# Substitutions in a minibinder against a DUF6950 domain-containing protein

Target, a DUF6950 domain-containing protein from Alphaproteobacteria: MSDIGELLQDHIDAVSSKDAQWGVDDCSPWADEWQAMFTGERVIPEPDWHSWEEAEAKISAAGSLCALWEEALIGELLWETGAPEFGDVGIINTRIAGQVSGIFLDHGRFVWRVRRGVSMLMPREIVKVWTFQK

Starting binder: MTAKEEQDLLFKVLVEKKGYEPYDIDEKEGIYWLRKEKPDGTYNKVLLDYDPKTKSLQVSEFFN

Predicted complex (target, then binder):
Amino acid sequence: MSDIGELLQDHIDAVSSKDAQWGVDDCSPWADEWQAMFTGERVIPEPDWHSWEEAEAKISAAGSLCALWEEALIGELLWETGAPEFGDVGIINTRIAGQVSGIFLDHGRFVWRVRRGVSMLMPREIVKVWTFQK
Amino acid sequence: MTAKEEQDLLFKVLVEKKGYEPYDIDEKEGIYWLRKEKPDGTYNKVLLDYDPKTKSLQVSEFFN
């Protein structure tokens, strides 16, 4: 495999035209599986939610989606950065869905798993960026 | 130009030049949904999300 761009395109293609399953390939486990390809470990190894309501309950218990990831991150699996680079994972804020997990692209773009396929956007608010690339 | 003016311009370009059609417009919330039918009968979608509180625009593309 030559480059990270081809791997990310494969990751996106794998969910094309498919409905997301909560706790399997919704936005958080989808982004988590991406970073795990490089680090070898999931940040959230046992996503135990099976519906929107269960996911919201987990998020509320942690305080926010970002807090959920931060509570799950122990050790040096990923580290916070101030400037996203292609392939970094993170949390953005949206009006239509609140905080969402996803993967940063070139030129400030961001891709995240939605109900069917993915959405791509230029975030107006980045909440957190984590990288596995050094 | 302002973020609202940019929303209006992008709306015009998407409809007039890119073949999109609006299908859900919420003027009060600044939420414009547009779609373009693909050959297989599903849709690519664009969201033009102008937040009137922060006066900022976010443009999202949806690919299925």

All structures and binding effects here were predicted by computation, not measured.

## Gln58 to Phe and Val59 to Ile

In the starting design, the first reference, binder Gln58 on strand 4 packed against target Leu121 and Arg124, while Val59 grazed target residues 120 to 122. With both substitutions, predicted binding was greatly weakened. No reliable complex emerged. Added bulk may have crowded the strand, though neither change was tested alone.

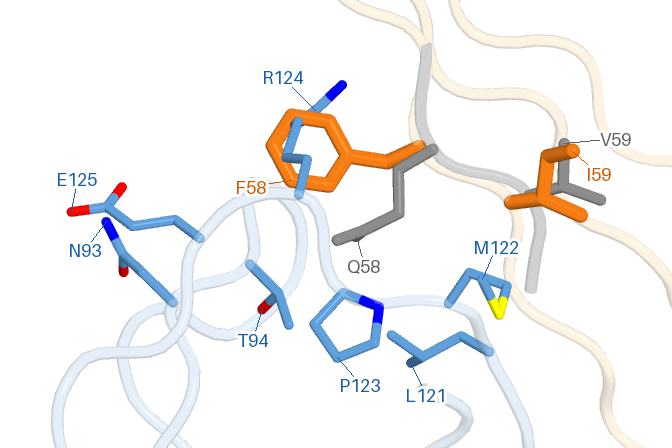
Gln58 to Phe and Val59 to Ile overlaid on the reference pose near target Leu121, Met122 and Arg124, with old side chains gray, new ones orange and target residues blue. Each close-up shows one of several predicted models, with close polar atoms joined by dashes; the text follows the consensus of the predictions, so the two can differ.

## Asp51 to Tyr and Asn64 to Tyr

Binder Asp51, on strand 3, lay against target Arg95. The terminal Asn64 packed against target Arg116 and hydrogen-bonded through its backbone to target Ser16 and Ser17. Calculations indicated that the pair strongly disfavored complex formation. The binder's placement became uncertain, perhaps because large rings fitted poorly where small polar groups had met arginines.

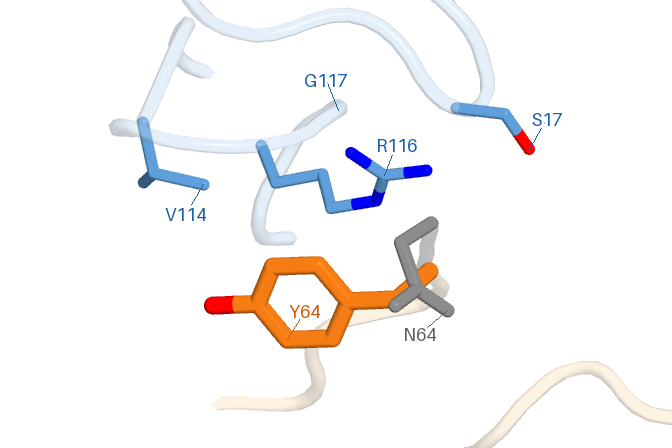
Asn64 to Tyr overlaid on the reference pose near target Ser17 and Arg116.

## Leu57 to His

Binder Leu57, on strand 4, only brushed target Arg124. The histidine variant probably bound about equally well. His57 remained peripheral, which may explain the tolerance, and binder Gln58 gained a hydrogen bond to the target Met122 backbone without evident benefit. The reference was kept.

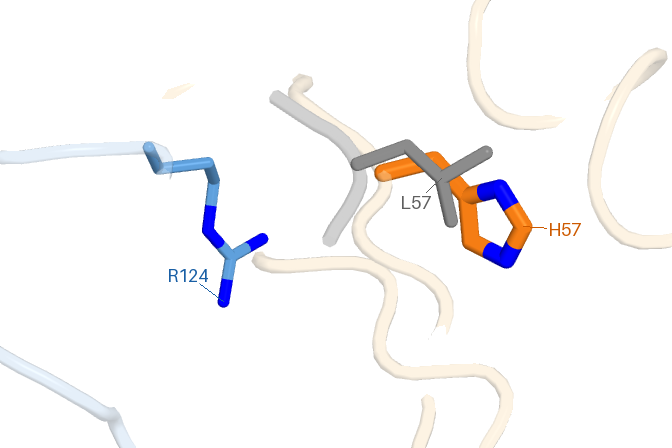
Leu57 to His beside target Arg124.

## Glu61 to Gln

The backbone of binder Glu61, on strand 4, hydrogen-bonded to target Ser119 and the target Met120 backbone. The model reported impaired binding for the amide. Gln61 preserved those bonds, so the contacts did not explain the result. Losing negative charge near an arginine-rich site was one possible cause.

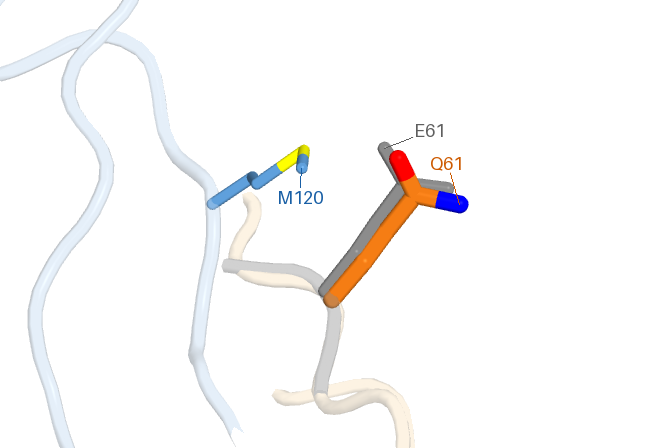
Glu61 to Gln beside target Met120.

## Glu29 to Val and Leu47 to Lys

Binder Glu29, in a loop, formed a salt bridge and a backbone hydrogen bond with target Arg95. Leu47, on strand 3, packed against target Ile96. The computed outcome was strongly negative for binding, with no dependable pose. Removing the acid and placing a charge beside a hydrophobic residue could each have contributed.

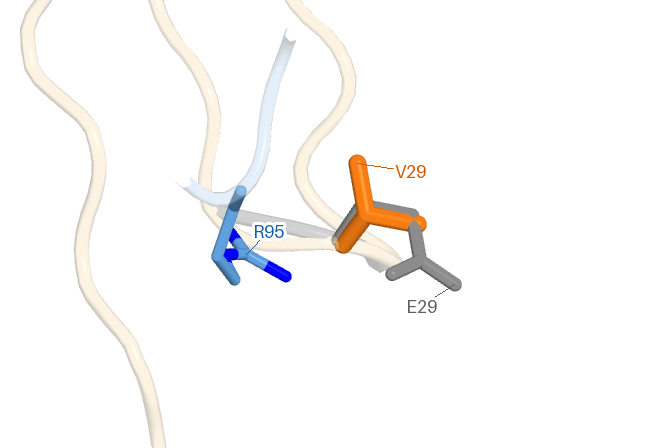
Glu29 to Val overlaid on the reference pose beside target Arg95.

## Phe62 to Gly

Binder Phe62, on strand 4, rested on target Val114 and Ser119. With glycine introduced, predicted binding was weakened. Gly62 hardly reached the target, and binder Phe63 lost its packing against target Met120. The ring probably both covered the surface and steadied the strand.

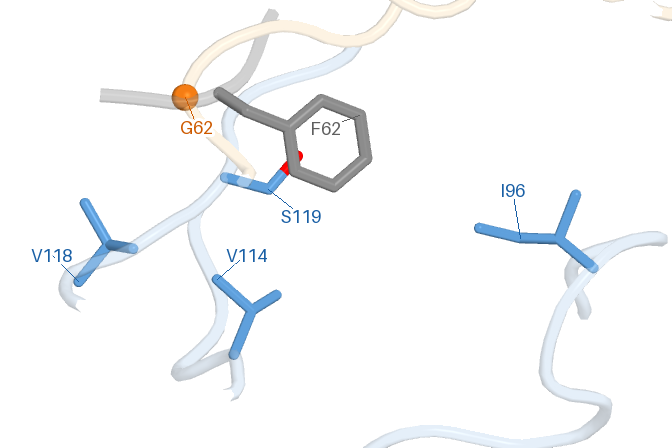
Phe62 to Gly near target Ile96, Val114, Val118 and Ser119.

## Glu29 to Lys and Phe63 to Gln

Binder Glu29 paired with the charge of target Arg95. Phe63, on strand 4, packed against target Met120 and shared a backbone hydrogen bond with target Val118. Calculations indicated that these substitutions disfavored complex formation. Lys29 kept its backbone bond but lost the salt bridge, while Gln63 kept the packing but lost the bond to Val118. Either loss could have mattered.

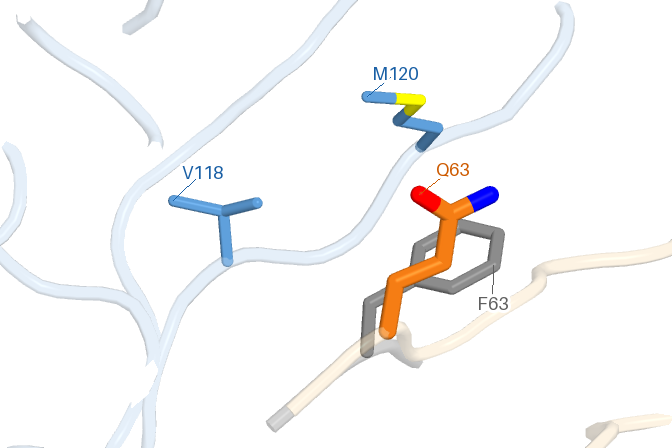
Phe63 to Gln beside target Val118 and Met120.

## Leu47 to Phe and Phe63 to Met

Binder Leu47 contacted target Ile96, and Phe63 lay along target Val118 and Met120. This variant probably bound far worse, and no trustworthy arrangement was found. Both replacements were hydrophobic, suggesting that shape also mattered at one or both positions.

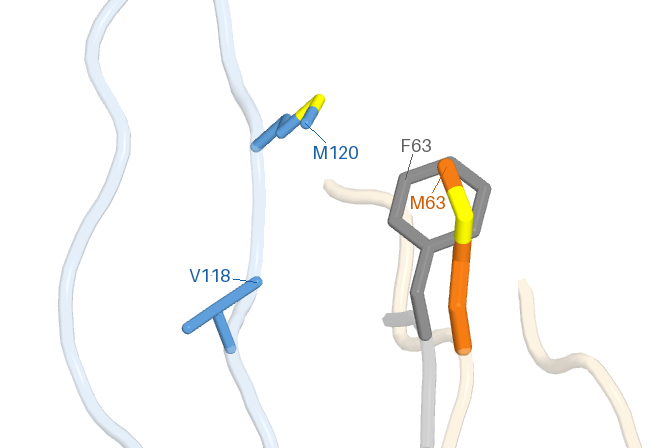
Phe63 to Met beside target Val118 and Met120.

## Ile31 to Leu and Leu47 to Ala

Binder Ile31, on strand 2, skimmed target Arg95 and Ile96, while Leu47 packed against Ile96. The model reported severely impaired binding and could not place the binder with confidence. Alanine may have left Ile96 poorly covered, although its effect was not isolated.

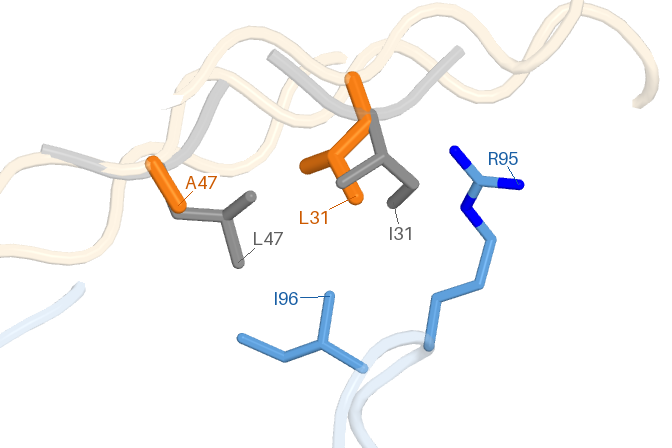
Ile31 to Leu and Leu47 to Ala near target Arg95 and Ile96.

## Asp51 to Trp and Glu61 to Met

Binder Asp51 sat against target Arg95, and the Glu61 backbone bonded to target Ser119 and Met120. The computed outcome was heavily negative for binding. No reliable pose remained to inspect, but trading acids for hydrophobic groups plausibly reduced attraction to this basic site.

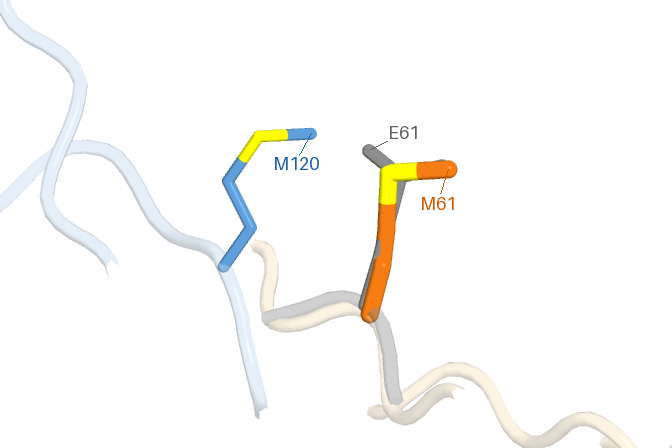
Glu61 to Met beside target Met120.

## Ser60 to Thr

Binder Ser60, on strand 4, made only glancing contact with target Ser119, Met120 and Leu121. With threonine introduced, predicted binding was greatly weakened and the pose became uncertain. Such light contacts did not explain so large an effect, though the extra methyl group may have lacked room.

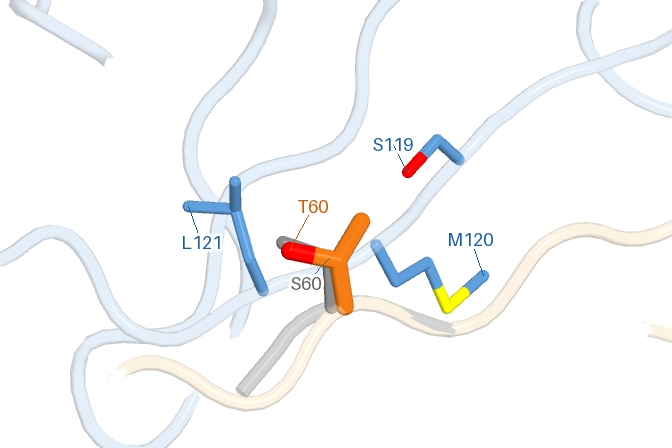
Ser60 to Thr near target Ser119, Met120 and Leu121.

## Ile31 to Leu and Phe62 to Tyr

Binder Ile31 lightly touched target Arg95 and Ile96, and Phe62 lay on target Val114 and Ser119. Calculations indicated that the pair favored complex formation, and this variant became the reference. Leu31 now packed against Ile96, while Tyr62 preserved the ring's contacts. Better coverage of Ile96 was a plausible reason, but the credit could not be divided. The earlier loss with Leu31 thus probably involved the accompanying Ala47.

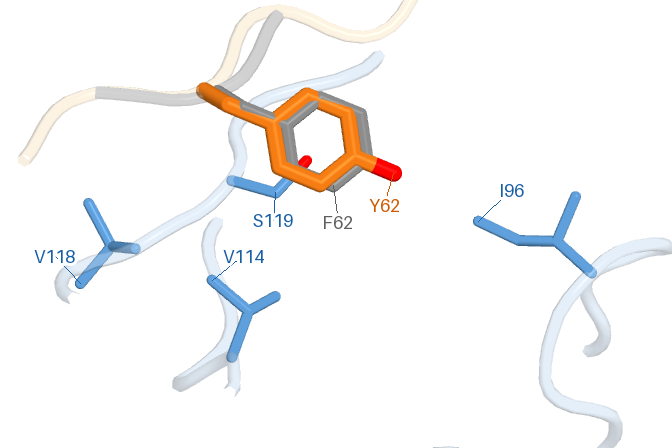
Phe62 to Tyr near target Ile96, Val114, Val118 and Ser119.

## Glu61 to Leu and Tyr62 to Leu

Binder Glu61 made backbone bonds to target Ser119 and Met120, and Tyr62 packed against target Val114 and Ser119. The double leucine variant probably bound much worse. Leu61 kept the bonds and added packing against Met120, but Leu62 hardly met the target, and binder Asn64 lost its bond to target Ser16. This agreed with the earlier losses on removing the acid or the ring separately.

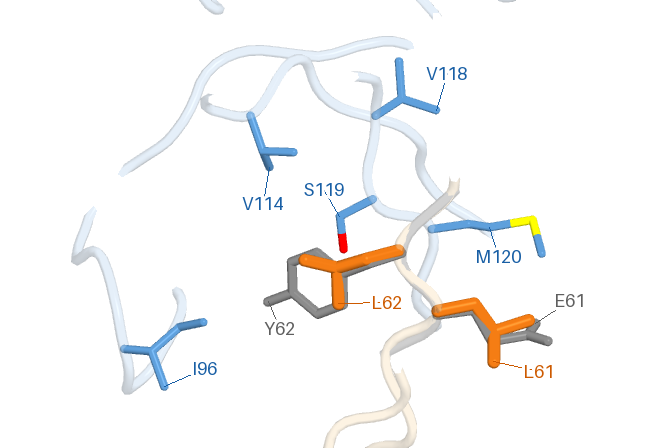
Glu61 to Leu and Tyr62 to Leu near target Val114, Val118, Ser119 and Met120.

## Asn64 to Phe

In this reference, binder Asn64 packed against target Arg116 and made a backbone hydrogen bond to target Ser16. The model reported impaired binding with phenylalanine. Phe64 still touched Arg116 but lost the Ser16 bond, suggesting that the ring shifted the chain end.

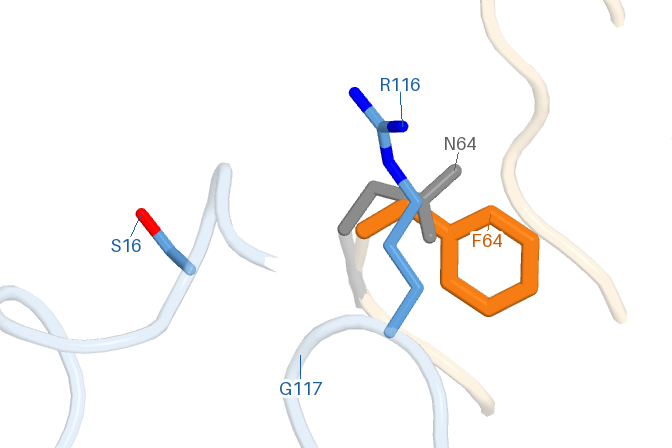
Asn64 to Phe near target Ser16, Arg116 and Gly117.

## Leu31 to Ile and Asn64 to Thr

Binder Leu31 packed against target Ile96, while Asn64 engaged target Ser16 and Arg116. The computed outcome was negative for binding. The restored Ile31 again only skimmed the target. Thr64 stayed against Arg116, but its backbone bonded to target Ser17 instead of Ser16. Either the looser packing or the altered terminus could have been responsible.

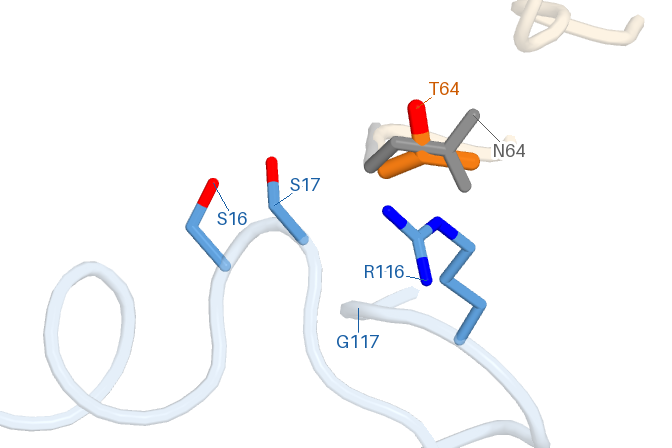
Asn64 to Thr near target Ser16, Ser17 and Arg116.

## Phe63 to Ala and Asn64 to Gln

Binder Phe63 packed against target Val118 and Met120 and paired with the Val118 backbone, while Asn64 contacted target Ser16 and Arg116. With both substitutions, predicted binding was weakened. Ala63 retained only marginal contact, Gln64 lost the Ser16 bond, and binder Ser56 lost a hydrogen bond to target Arg124. Strand 4 appeared to have loosened at both ends.

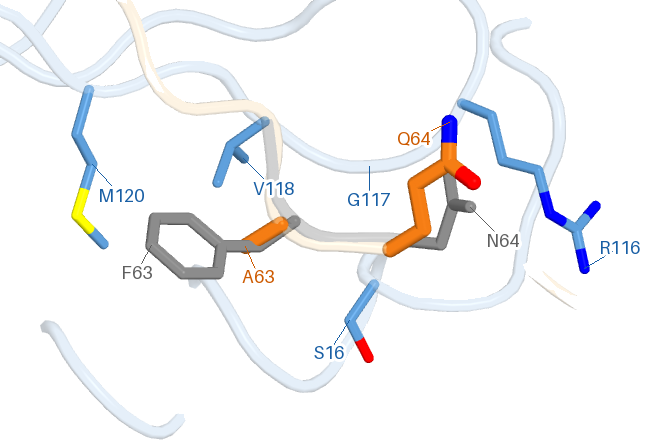
Phe63 to Ala and Asn64 to Gln near target Ser16, Arg116, Val118 and Met120.

## Gln58 to Glu

Binder Gln58 now packed only against target Arg124. Calculations indicated that glutamate favored complex formation, and the variant became the reference. Glu58 packed against target Leu121 and Arg124 and hydrogen-bonded to the Arg124 backbone. A carboxylate is a strong hydrogen-bond acceptor, and its charge probably suited the nearby arginine, although no salt bridge appeared.

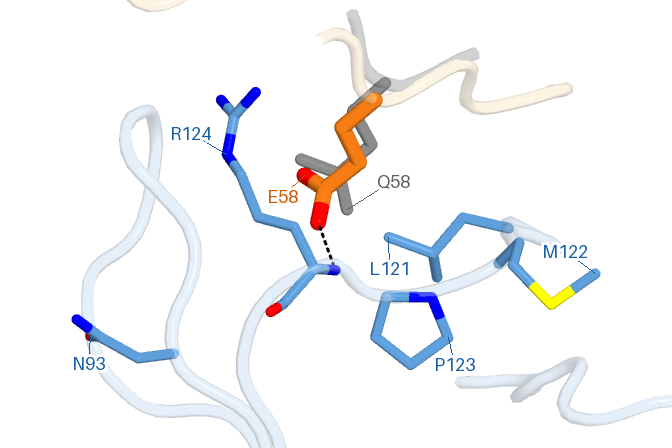
Gln58 to Glu near target Leu121, Pro123 and Arg124.

## Asp49 to Glu and Ser56 to Thr

Binder Asp49, on strand 3, formed salt bridges with target Arg95 and Arg124. Its backbone and that of Ser56, on strand 4, also hydrogen-bonded to Arg124. This variant probably bound far worse, and no convincing complex was obtained. Charge was preserved, so the longer acid or the branched threonine may have upset a tight geometry.

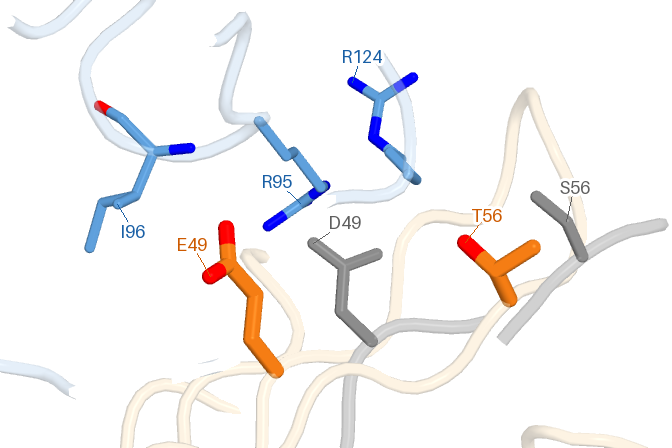
Asp49 to Glu and Ser56 to Thr near target Arg95, Ile96 and Arg124.

## Asp40 to Ser

Binder Asp40 lay in a loop with no persistent target contact. The model reported essentially unaltered binding. Ser40 also stayed clear of the target, suggesting that charge mattered little there. The reference was kept.

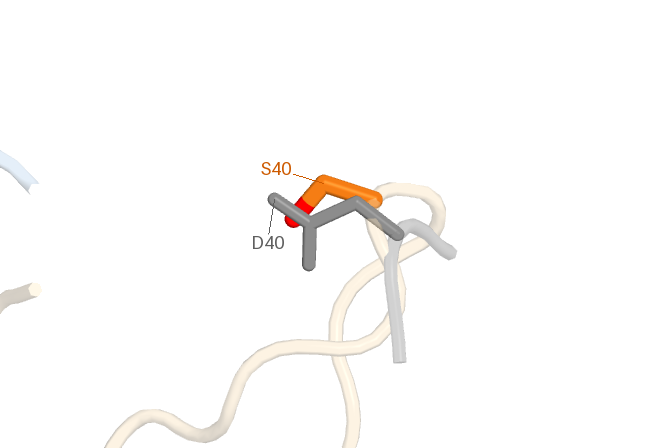
Asp40 to Ser, with no target residue close enough to be drawn.

## The final design and what the target favored

The best design carried Ile31 to Leu, Gln58 to Glu and Phe62 to Tyr. It had a confidently modelled interface and was predicted to bind far better than the starting design.

Final binder: MTAKEEQDLLFKVLVEKKGYEPYDIDEKEGLYWLRKEKPDGTYNKVLLDYDPKTKSLEVSEYFN

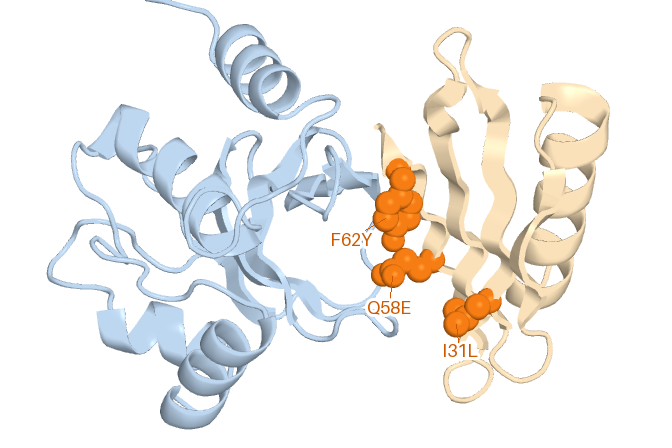
The final complex, with the target pale blue, the binder pale orange and side chains that differ from the start as orange spheres.

The predictions favored acidic binder residues around target Arg95 and Arg124: Glu29 and Asp49 for salt bridges, Asp51 against Arg95, and Glu58 at the Arg124 backbone. They also favored hydrophobic cover for target Ile96, supplied by binder Leu31, Trp33 and Leu47. Of these positions, only 58 was changed alone, so the other preferences were less certain.

Along target residues 118 to 120, the predictions favored backbone pairing through binder Glu61 and Phe63, with an acid at 61, an aromatic ring at 62 over target Val114 and Ser119, and probably a ring at 63 against target Met120. Asparagine remained the preferred terminus beside target Ser16, Ser17 and Arg116.

The changes to avoid, by these predictions, were removing interface acids, stripping the rings from 62 or 63, and placing an aromatic residue at 64. Even small enlargements were risky, as at Ser60 and the Asp49 and Ser56 pair. Only the peripheral binder positions 40 and 57 accepted substitution with little predicted effect.